Target, a bacterial plasmid stabilization protein: MILARTERFKKEFTRLPLSLKGRAEKQLALLLQNPAHPSLHVEKMRGYPDIWEGRIAEGYRFTFQITGTAYLLRRIGTHDILKRP

Starting antibody Fv, heavy chain (HC) then light chain (LC): VH: EVQLLESGGGLVQPGGSLRLSCAVSGITLSNIDMNWVRQAPGKGLEWIGIITRAGLTGYATWAKGRFTISRDNSKNTVYLQMNSLRAEDTAVYYCARFSYDRETYRLFSLWGQGTLVTVSS VL: DIQMTQSPSSVSASVGDRVTITCQSSPSIADRKLSWYQQKPGKAPKLLIYETSNLQSGVPSRFSGSGSGTDFTLTISSLQPEDFATYYCGGIHESTGDLTFGGGTKVEIK

Backbone model:
């Protein structure tokens, strides 16, 4: 798998607290290596049949789709992103 | 040597269903992701969907709701279930594998031989 | 509006000629991960070039790839009789994650 990124994800990533950017990169690398890794908490989102959520840290999440041979990263930020993933 | 072998193609009526198999040899299926790609006669290549080693699936928009990819690791086999088939689904169906090893990404480095599906009344 | 535009659709050339095939993507290709495939009649596609410019094992050095972003090129420096085939590009679009192939280029020997 490879990572692809929406424009919104790119902007939201740059706005993450600096202390979380390294953790975010680690979690995205884990997604590539093992999407079933327990720390990711990957779950399919209810009400959004093609969107998945994963965990960066306490209170921080990311969303993605699976398309092509890529995880398309859609959003990253506080859990509030889950209102519009 | 890793090999992919599709089977289950044939003639089916419009509205019918068919399940294709992709038998994997030379590698444990639980360690790889698998894709389906099709090619209509005289036409180009079209990606259908993927199943990851963790069982996550993704599909092309046109395939959603009609096509389902599954895996049986005990049989080292991936399946493509096709429902509500139409004439435009007539194609050779391939399973194909990308590799991502030591930072090297090879999109569809390995293809099966393909299996022909003909949808005709 | 996702597109992978491959040109030309066909080319007729002599043995020893230089052949150039292009692909243009909209949007751009993720991480330069654009591939080229060769397909002969009745056969599955065969990977020639991966990651824009790297030759797959067993592919002759007369094949080369280049490009970045949205514009990619496959070059056959000296066409051989066994190169008579259809060629496809394929890749994943950065901002949408769509996996698309070019429409193909049929290379015919004069």
């Amino acid at each position: 798998m490879i990572l692809a990124r929406t424009e919104r994800f790119k902007k939201e990533f740059t706005r993450l607290p600096l202390s979380l950017k390294g953790r975010a990169e680690k979690q995205l690398a884990l997604l590539l290596q093992n999407p079933a890794h327990p720390s990711l908490h990957v779950e399919k989102m209810r009400g959004y049949p093609d969107i998945w959520e994963g965990r960066i840290a306490e209170g921080y999440r990311f969303t993605f789709q699976i398309t092509g041979t890529a995880y398309l990263l859609r959003r990253i930020g506080t859990h509030d992103i889950l209102k519009r993933p | 040597e890793v090999q992919l072998l599709e089977s289950g193609g044939g003639l089916v009526q419009p509205g019918g269903s068919l399940r294709l198999s992709c038998a994997v040899s030379g590698i444990t299926l639980s360690n790889i992701d698998m894709n389906w790609v099709r090619q209509a006669p005289g036409k180009g290549l079209e990606w259908i969907g993927i199943i990851t080693r963790a069982g996550l699936t993704g599909y092309a928009t046109w395939a959603k709701g009609r096509f389902t990819i599954s895996r049986d690791n005990s049989k080292n086999t991936v399946y493509l279930q096709m429902n509500s088939l139409r004439a435009e689904d007539t194609a050779v169906y391939y399973c194909a594998r990308f590799s991502y090893d030591r930072e090297t990404y090879r999109l569809f480095s390995l293809w099966g031989q393909g299996t022909l599906v003909t949808v005709s009344s | 509006d996702i597109q992978m535009t491959q040109s030309p659709s066909s080319v007729s050339a002599s043995v020893g000629d230089r052949v150039t095939i292009t692909c243009q993507s909209s949007p751009s290709i993720a991480d330069r991960k654009l591939s080229w495939y060769q397909q002969k009649p009745g056969k599955a596609p065969k990977l020639l070039i991966y990651e824009t410019s790297n030759l797959q094992s067993g592919v002759p050095s007369r094949f080369s790839g280049s490009g970045s972003g949205t514009d990619f090129t496959l070059t056959i420096s000296s066409l051989q009789p066994e190169d008579f085939a259809t060629y496809y590009c394929g890749g994943i679009h950065e901002s949408t994650g769509d996996l698309t192939f070019g429409g193909g280029t049929k290379v015919e020997i004069k």

Antibody residues carry HC or LC and are numbered sequentially along each chain; all others belong to the target. The modelled site combined the target's N-terminus (Met1 to Arg5), the strand and turn from Ile66 to Ala70, and nearby Pro35, Asp50 and Trp52. All structures and effects on binding were computed predictions, not measurements. Each mutant was built on and compared with the best design so far, termed the template.

## Mutant 1

HC G58R placed arginine in CDR-H2, where glycine had grazed Ile66. Carrying it, the modelled complex appeared far less stable than the template. No reliable pose emerged, suggesting too little room for a long, charged side chain.

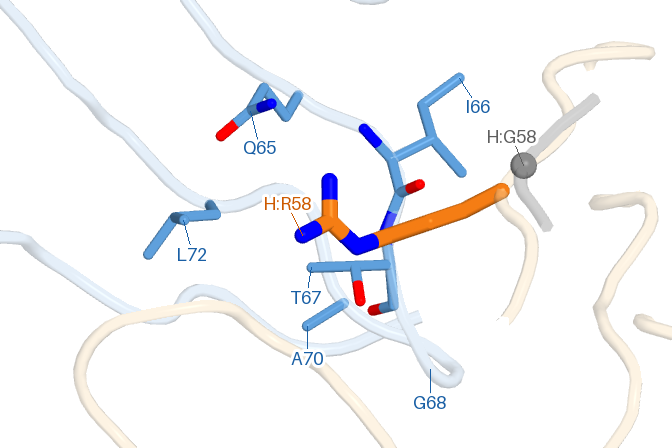
HC G58R overlaid on the template pose near Ile66 and Thr67, with the old side chain gray, the new one orange and target residues blue. The close-ups each come from a single predicted structure, whose polar contacts are dashed; the text follows the consensus of the predictions, so the two can differ.

## Mutant 2

HC T52D changed a CDR-H2 threonine that lay against Met1. If it were made, binding would probably be compromised. The aspartate hydrogen-bonded to Tyr71, but the pose shifted, separating HC Trp47 from Thr67, HC Lys64 from Asp50 and HC Phe98 from Met1. The new bond apparently did not repay the lost packing.

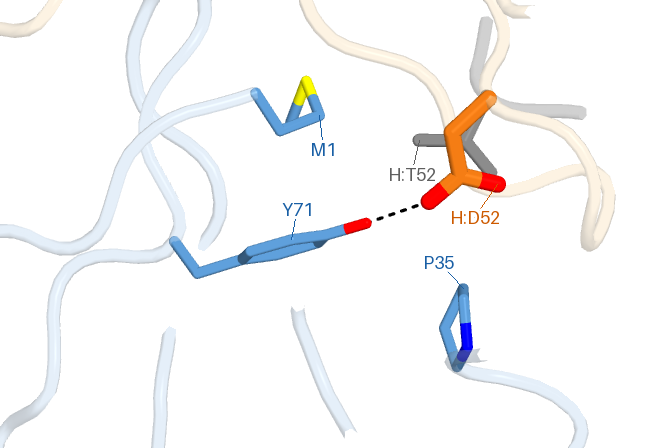
HC T52D with Met1, Pro35 and Tyr71.

## Mutant 3

HC G58W put tryptophan at the glycine bordering Ile66. Against the template, this mutant lost heavily on predicted affinity. Its placement was uncertain. Since arginine and tryptophan both fared badly, bulk or the loss of glycine's backbone freedom seemed likelier causes than charge.

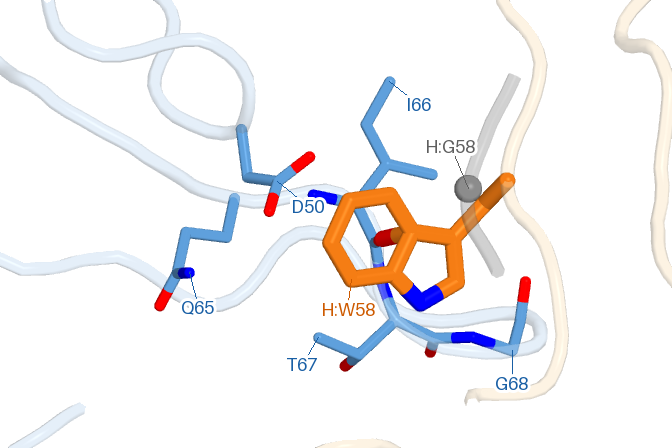
HC G58W with Asp50 and Gln65 to Gly68.

## Mutant 4

HC D33V, HC Y105F and LC E94D were combined. HC Asp33 (CDR-H1) had brushed Met1, HC Tyr105 (CDR-H3) had contacted Ile2 and hydrogen-bonded to Thr69, and LC Glu94 (CDR-L3) had hydrogen-bonded to the Arg5 backbone. Together they greatly weakened the predicted interaction, leaving no dependable pose. Removing the hydroxyl or shortening the glutamate could have broken hydrogen bonds, but neither effect was isolated.

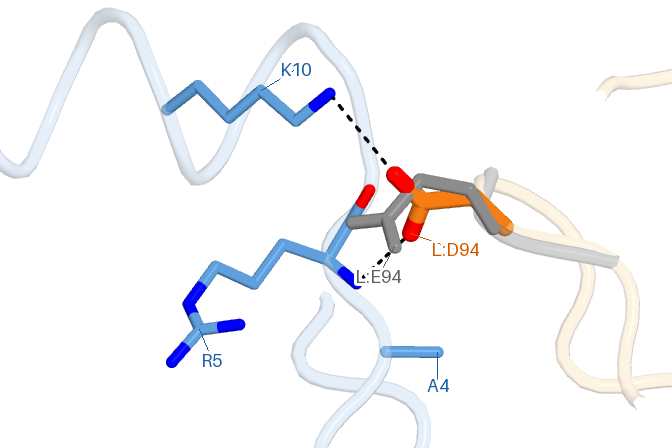
LC E94D with Ala4, Arg5 and Lys10.

## Mutant 5

HC Y105W alone enlarged the ring beside Ile2 and Thr69. The mutant's affinity probably sank below the template's. Its contacts could not be assigned with confidence. Tryptophan, like phenylalanine, lacks the hydroxyl that may have helped position this loop.

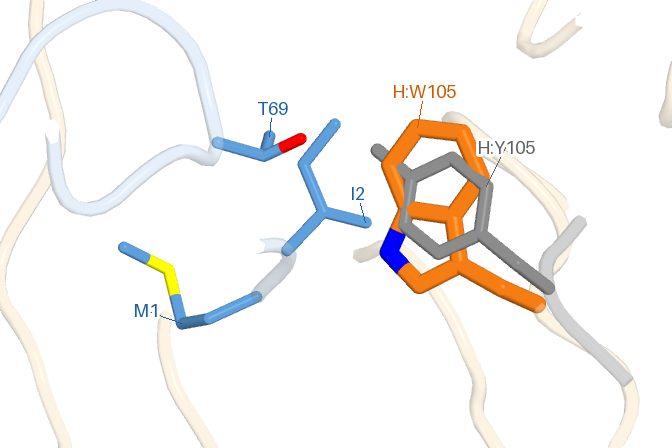
HC Y105W with Met1, Ile2 and Thr69.

## Mutant 6

LC E94W replaced the glutamate that paired with Arg5 through both main chain and side chain. With tryptophan there, the modelled complex appeared much less stable. No trustworthy pose was found. Glutamate's reach and carboxylate may both have mattered along this strand, as neither aspartate nor tryptophan offers both.

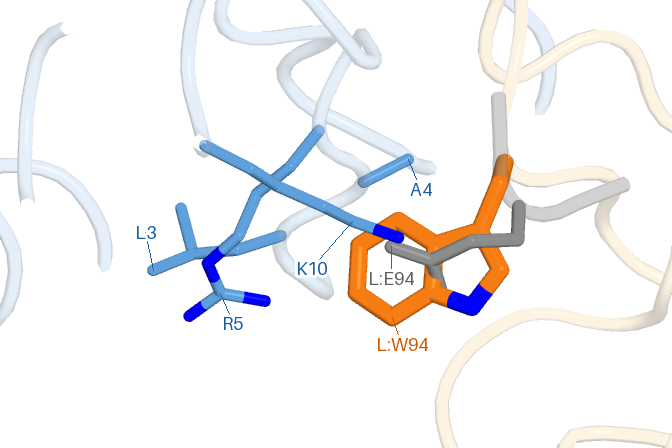
LC E94W overlaid on the template pose near Leu3, Ala4, Arg5 and Lys10.

## Mutant 7

HC L107E introduced an acid in CDR-H3, where leucine had only skimmed Thr69. Were it made, binding would probably be improved, and this mutant became the template. The glutamate merely grazed Ile2, but the pose moved. HC Ile50 traded Thr69 for Thr67 and Gly68, and LC Asp31 reached Ala4, while HC Phe98 left Met1 and HC Tyr105 stopped packing against Ile2. The benefit seemed to come indirectly, through this reseating.

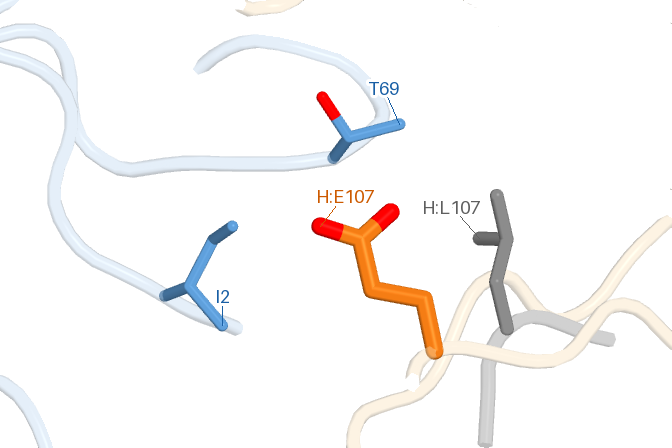
HC L107E with Ile2 and Thr69.

## Mutant 8

HC D33N, A54G and E107P altered a residue in each heavy-chain CDR; these had rested on Met1, rested on Pro35 and brushed Ile2, respectively. The mutant lost to the template by a wide margin on predicted affinity and had no settled pose. Glycine removed a packing methyl and proline may have distorted CDR-H3, though their effects could not be separated.

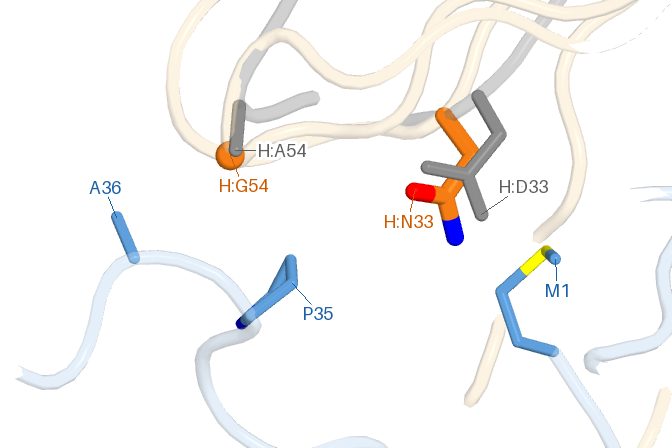
HC A54G and D33N with Met1, Pro35 and Ala36.

## Mutant 9

LC K33Q neutralized a CDR-L1 lysine lying against Ile2 and Ala4. It strengthened the predicted interaction and was carried forward. Glutamine retained only the Ile2 contact, so packing did not explain the gain. A neutral amide may have been easier to accommodate beside these nonpolar residues.

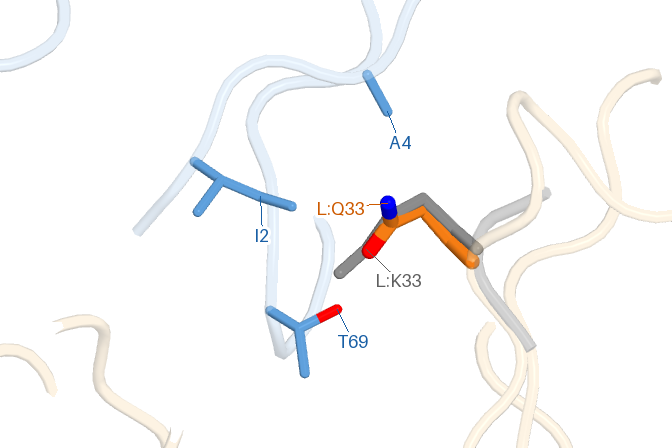
LC K33Q with Ile2, Ala4 and Thr69.

## Mutant 10

HC R106E reversed a CDR-H3 charge that had no consistent target contact. Affinity probably stayed level, and the template was retained. Glutamate also stayed clear of the target, which likely explained the indifference.

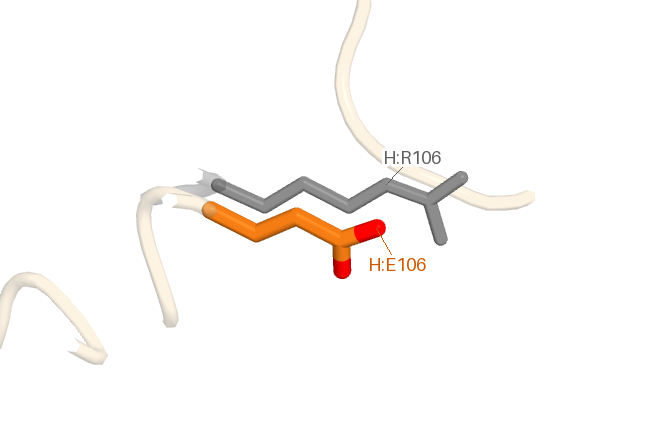
HC R106E, with no target residue near enough to draw.

## Mutant 11

HC D33N, HC I50N and LC L99I were made together. HC Asp33 had grazed Met1 and LC Leu99 (CDR-L3) had grazed Gly68, whereas HC Ile50 (CDR-H2) had nestled against Met1 and Ile66 to Gly68. Carrying all three, the modelled complex appeared far less stable and lacked a clear pose. A polar amide in place of the central isoleucine was a plausible cause, although untested alone.

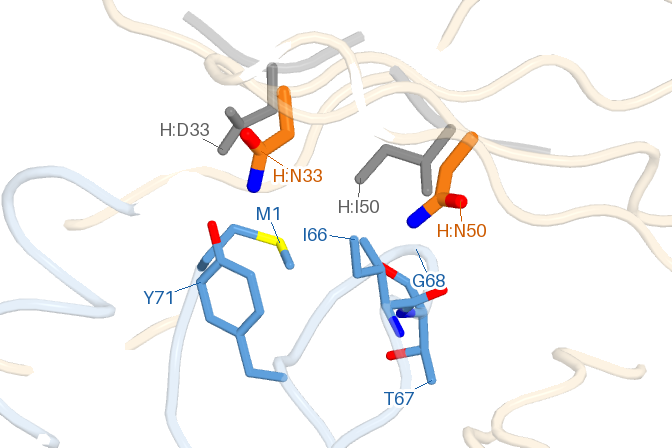
HC I50N and D33N overlaid on the template pose near Met1, Ile66 to Gly68 and Tyr71.

## Mutant 12

HC D33N was combined with HC T52S and T104R. The aspartate had brushed Met1, HC Thr52 now lay against Ile66, and HC Thr104 (CDR-H3) had no regular partner. If these mutations were made, binding would probably be improved, so all three entered the template.

HC Asn33 settled onto Met1, HC Ser52 held no lasting contact, and HC Arg104 skimmed Gln33. Elsewhere, HC Arg53 hydrogen-bonded to the Gln33 backbone and HC Leu56 reached Val42 and Phe64, while HC Trp47 left Gly68 and HC Ile50 left Thr67 and Gly68. Better seating of CDR-H2 may have driven the gain, but no single mutation could be credited. HC D33N was evidently tolerable in this company.

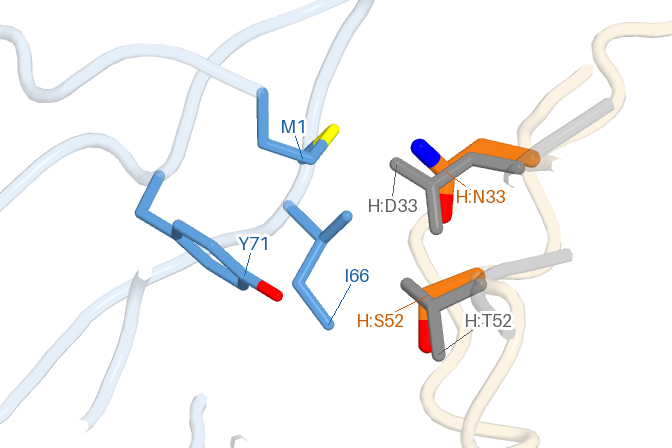
HC D33N and T52S with Met1, Ile66 and Tyr71.

## Mutant 13

HC N35H, HC F98H and LC G97R surrounded the target's turn. HC Asn35 (CDR-H1) had hydrogen-bonded to the Gly68 backbone, HC Phe98 (CDR-H3) had covered Gly68 and bonded through its main chain to Thr69, and LC Gly97 (CDR-L3) had bonded likewise to Thr67. Against the template, the mutant lost badly on predicted affinity. No convincing pose remained; the changes may jointly have crowded the turn.

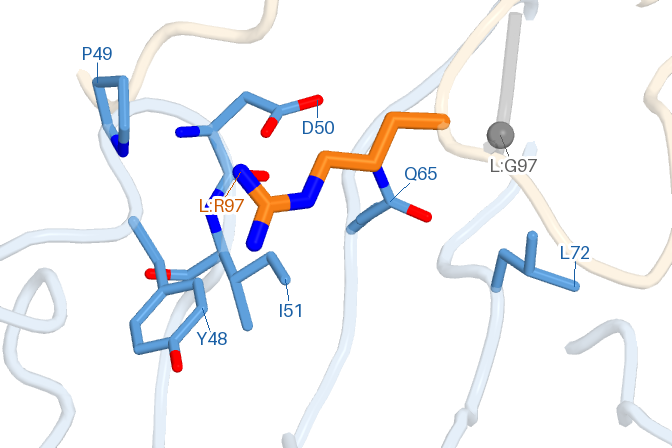
LC G97R overlaid on the template pose near Tyr48 to Ile51, Gln65 and Leu72.

## Mutant 14

HC R53Q, T57L and F98Y changed the CDR-H2 arginine bonded to the Gln33 backbone, the threonine whose main chain bonded to Trp52, and the phenylalanine over Gly68. The combination sharply weakened the predicted interaction, and the pose was indeterminate. Like histidine, tyrosine added polarity beside Gly68, which may have been unfavorable, but neither was tested alone.

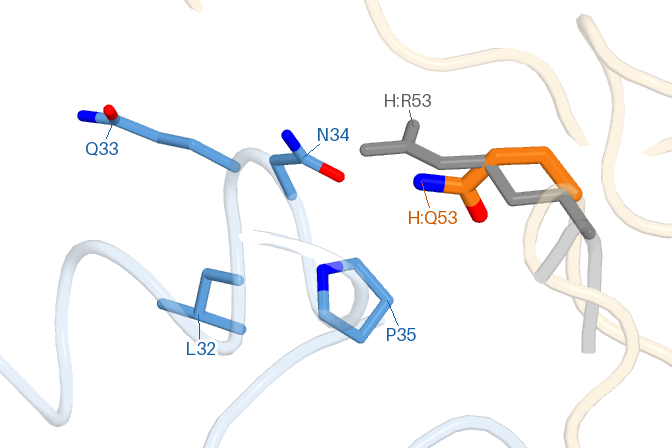
HC R53Q with Leu32 to Pro35.

## Mutant 15

LC D31F replaced a CDR-L1 aspartate that lay against Ala4 and Arg5, hydrogen-bonded to the Arg5 backbone and formed a salt bridge with Lys10. Affinity probably fell below the template's. Phenylalanine found no stable partner, and renewed contact between HC Ile50 and Gly68 apparently could not offset the lost polar bonds.

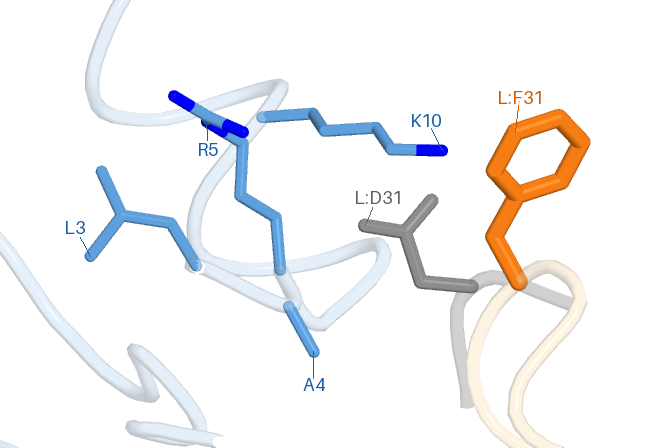
LC D31F with Leu3, Ala4, Arg5 and Lys10.

## Mutant 16

LC D31E lengthened the same aspartate, beside Arg5 and Lys10, by a methylene while keeping its charge. With this mutation, the modelled complex appeared far less stable than the template. No reliable pose emerged. Together with the phenylalanine result, this suggested that the site required both a carboxylate and a short reach.

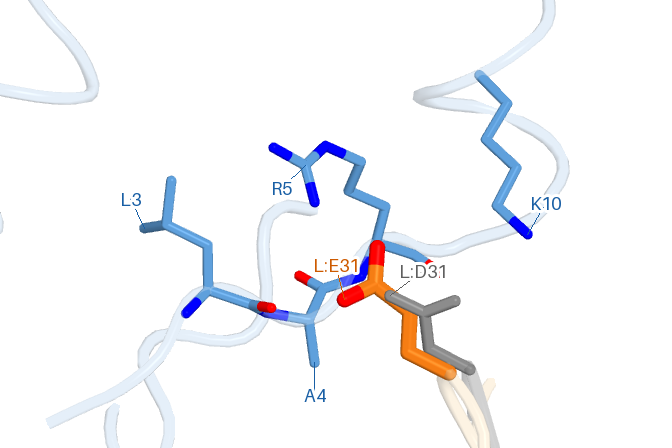
LC D31E overlaid on the template pose near Leu3, Ala4, Arg5 and Lys10.

## Final design

Mutant 12 was the best overall, carrying HC D33N, T52S, T104R and L107E with LC K33Q. Its interface was confidently modelled, and its predicted binding far exceeded that of the starting antibody.

Final sequence: VH: EVQLLESGGGLVQPGGSLRLSCAVSGITLSNINMNWVRQAPGKGLEWIGIISRAGLTGYATWAKGRFTISRDNSKNTVYLQMNSLRAEDTAVYYCARFSYDRERYREFSLWGQGTLVTVSS VL: DIQMTQSPSSVSASVGDRVTITCQSSPSIADRQLSWYQQKPGKAPKLLIYETSNLQSGVPSRFSGSGSGTDFTLTISSLQPEDFATYYCGGIHESTGDLTFGGGTKVEIK

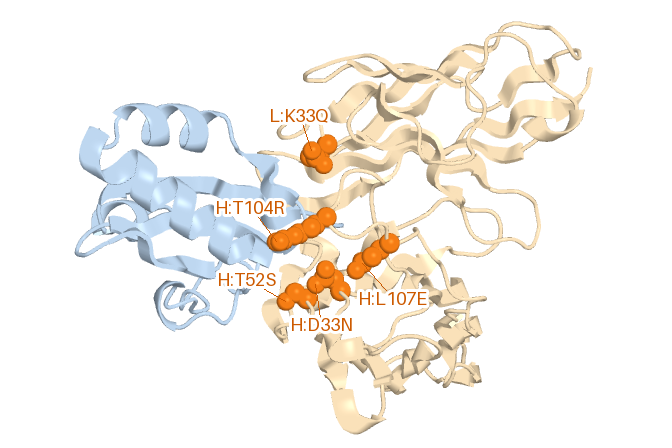
The final complex, with the target pale blue, the antibody pale orange and side chains differing from the start as orange spheres.

The predictions favored a nonpolar center, with HC Ile50 against Met1 and Ile66, HC Leu56 among Val42, Trp52, Phe64 and Ile66, and HC Phe98 over Gly68. HC Asn35 and LC Gly97 held the turn by hydrogen bonds, while HC Tyr100, Arg102 and Glu103 covered Ile2. Around this center, the favored design had a short acid at LC 31 for Arg5 and Lys10, glutamate at LC 94 (finally near Thr6, Glu7 and Arg74), neutral glutamine at LC 33, and HC Lys64 paired with Asp50. Several of these roles rested on modelled contacts alone.

The predictions also favored glutamate over leucine at HC 107. They disfavored bulk at HC 58 or LC 94, aspartate at HC 52, tryptophan at HC 105, and even a conservative lengthening of LC Asp31. Gains came from changes at the margins of the interface, whereas combinations that altered the residues gripping Thr67 to Thr69 fared poorly.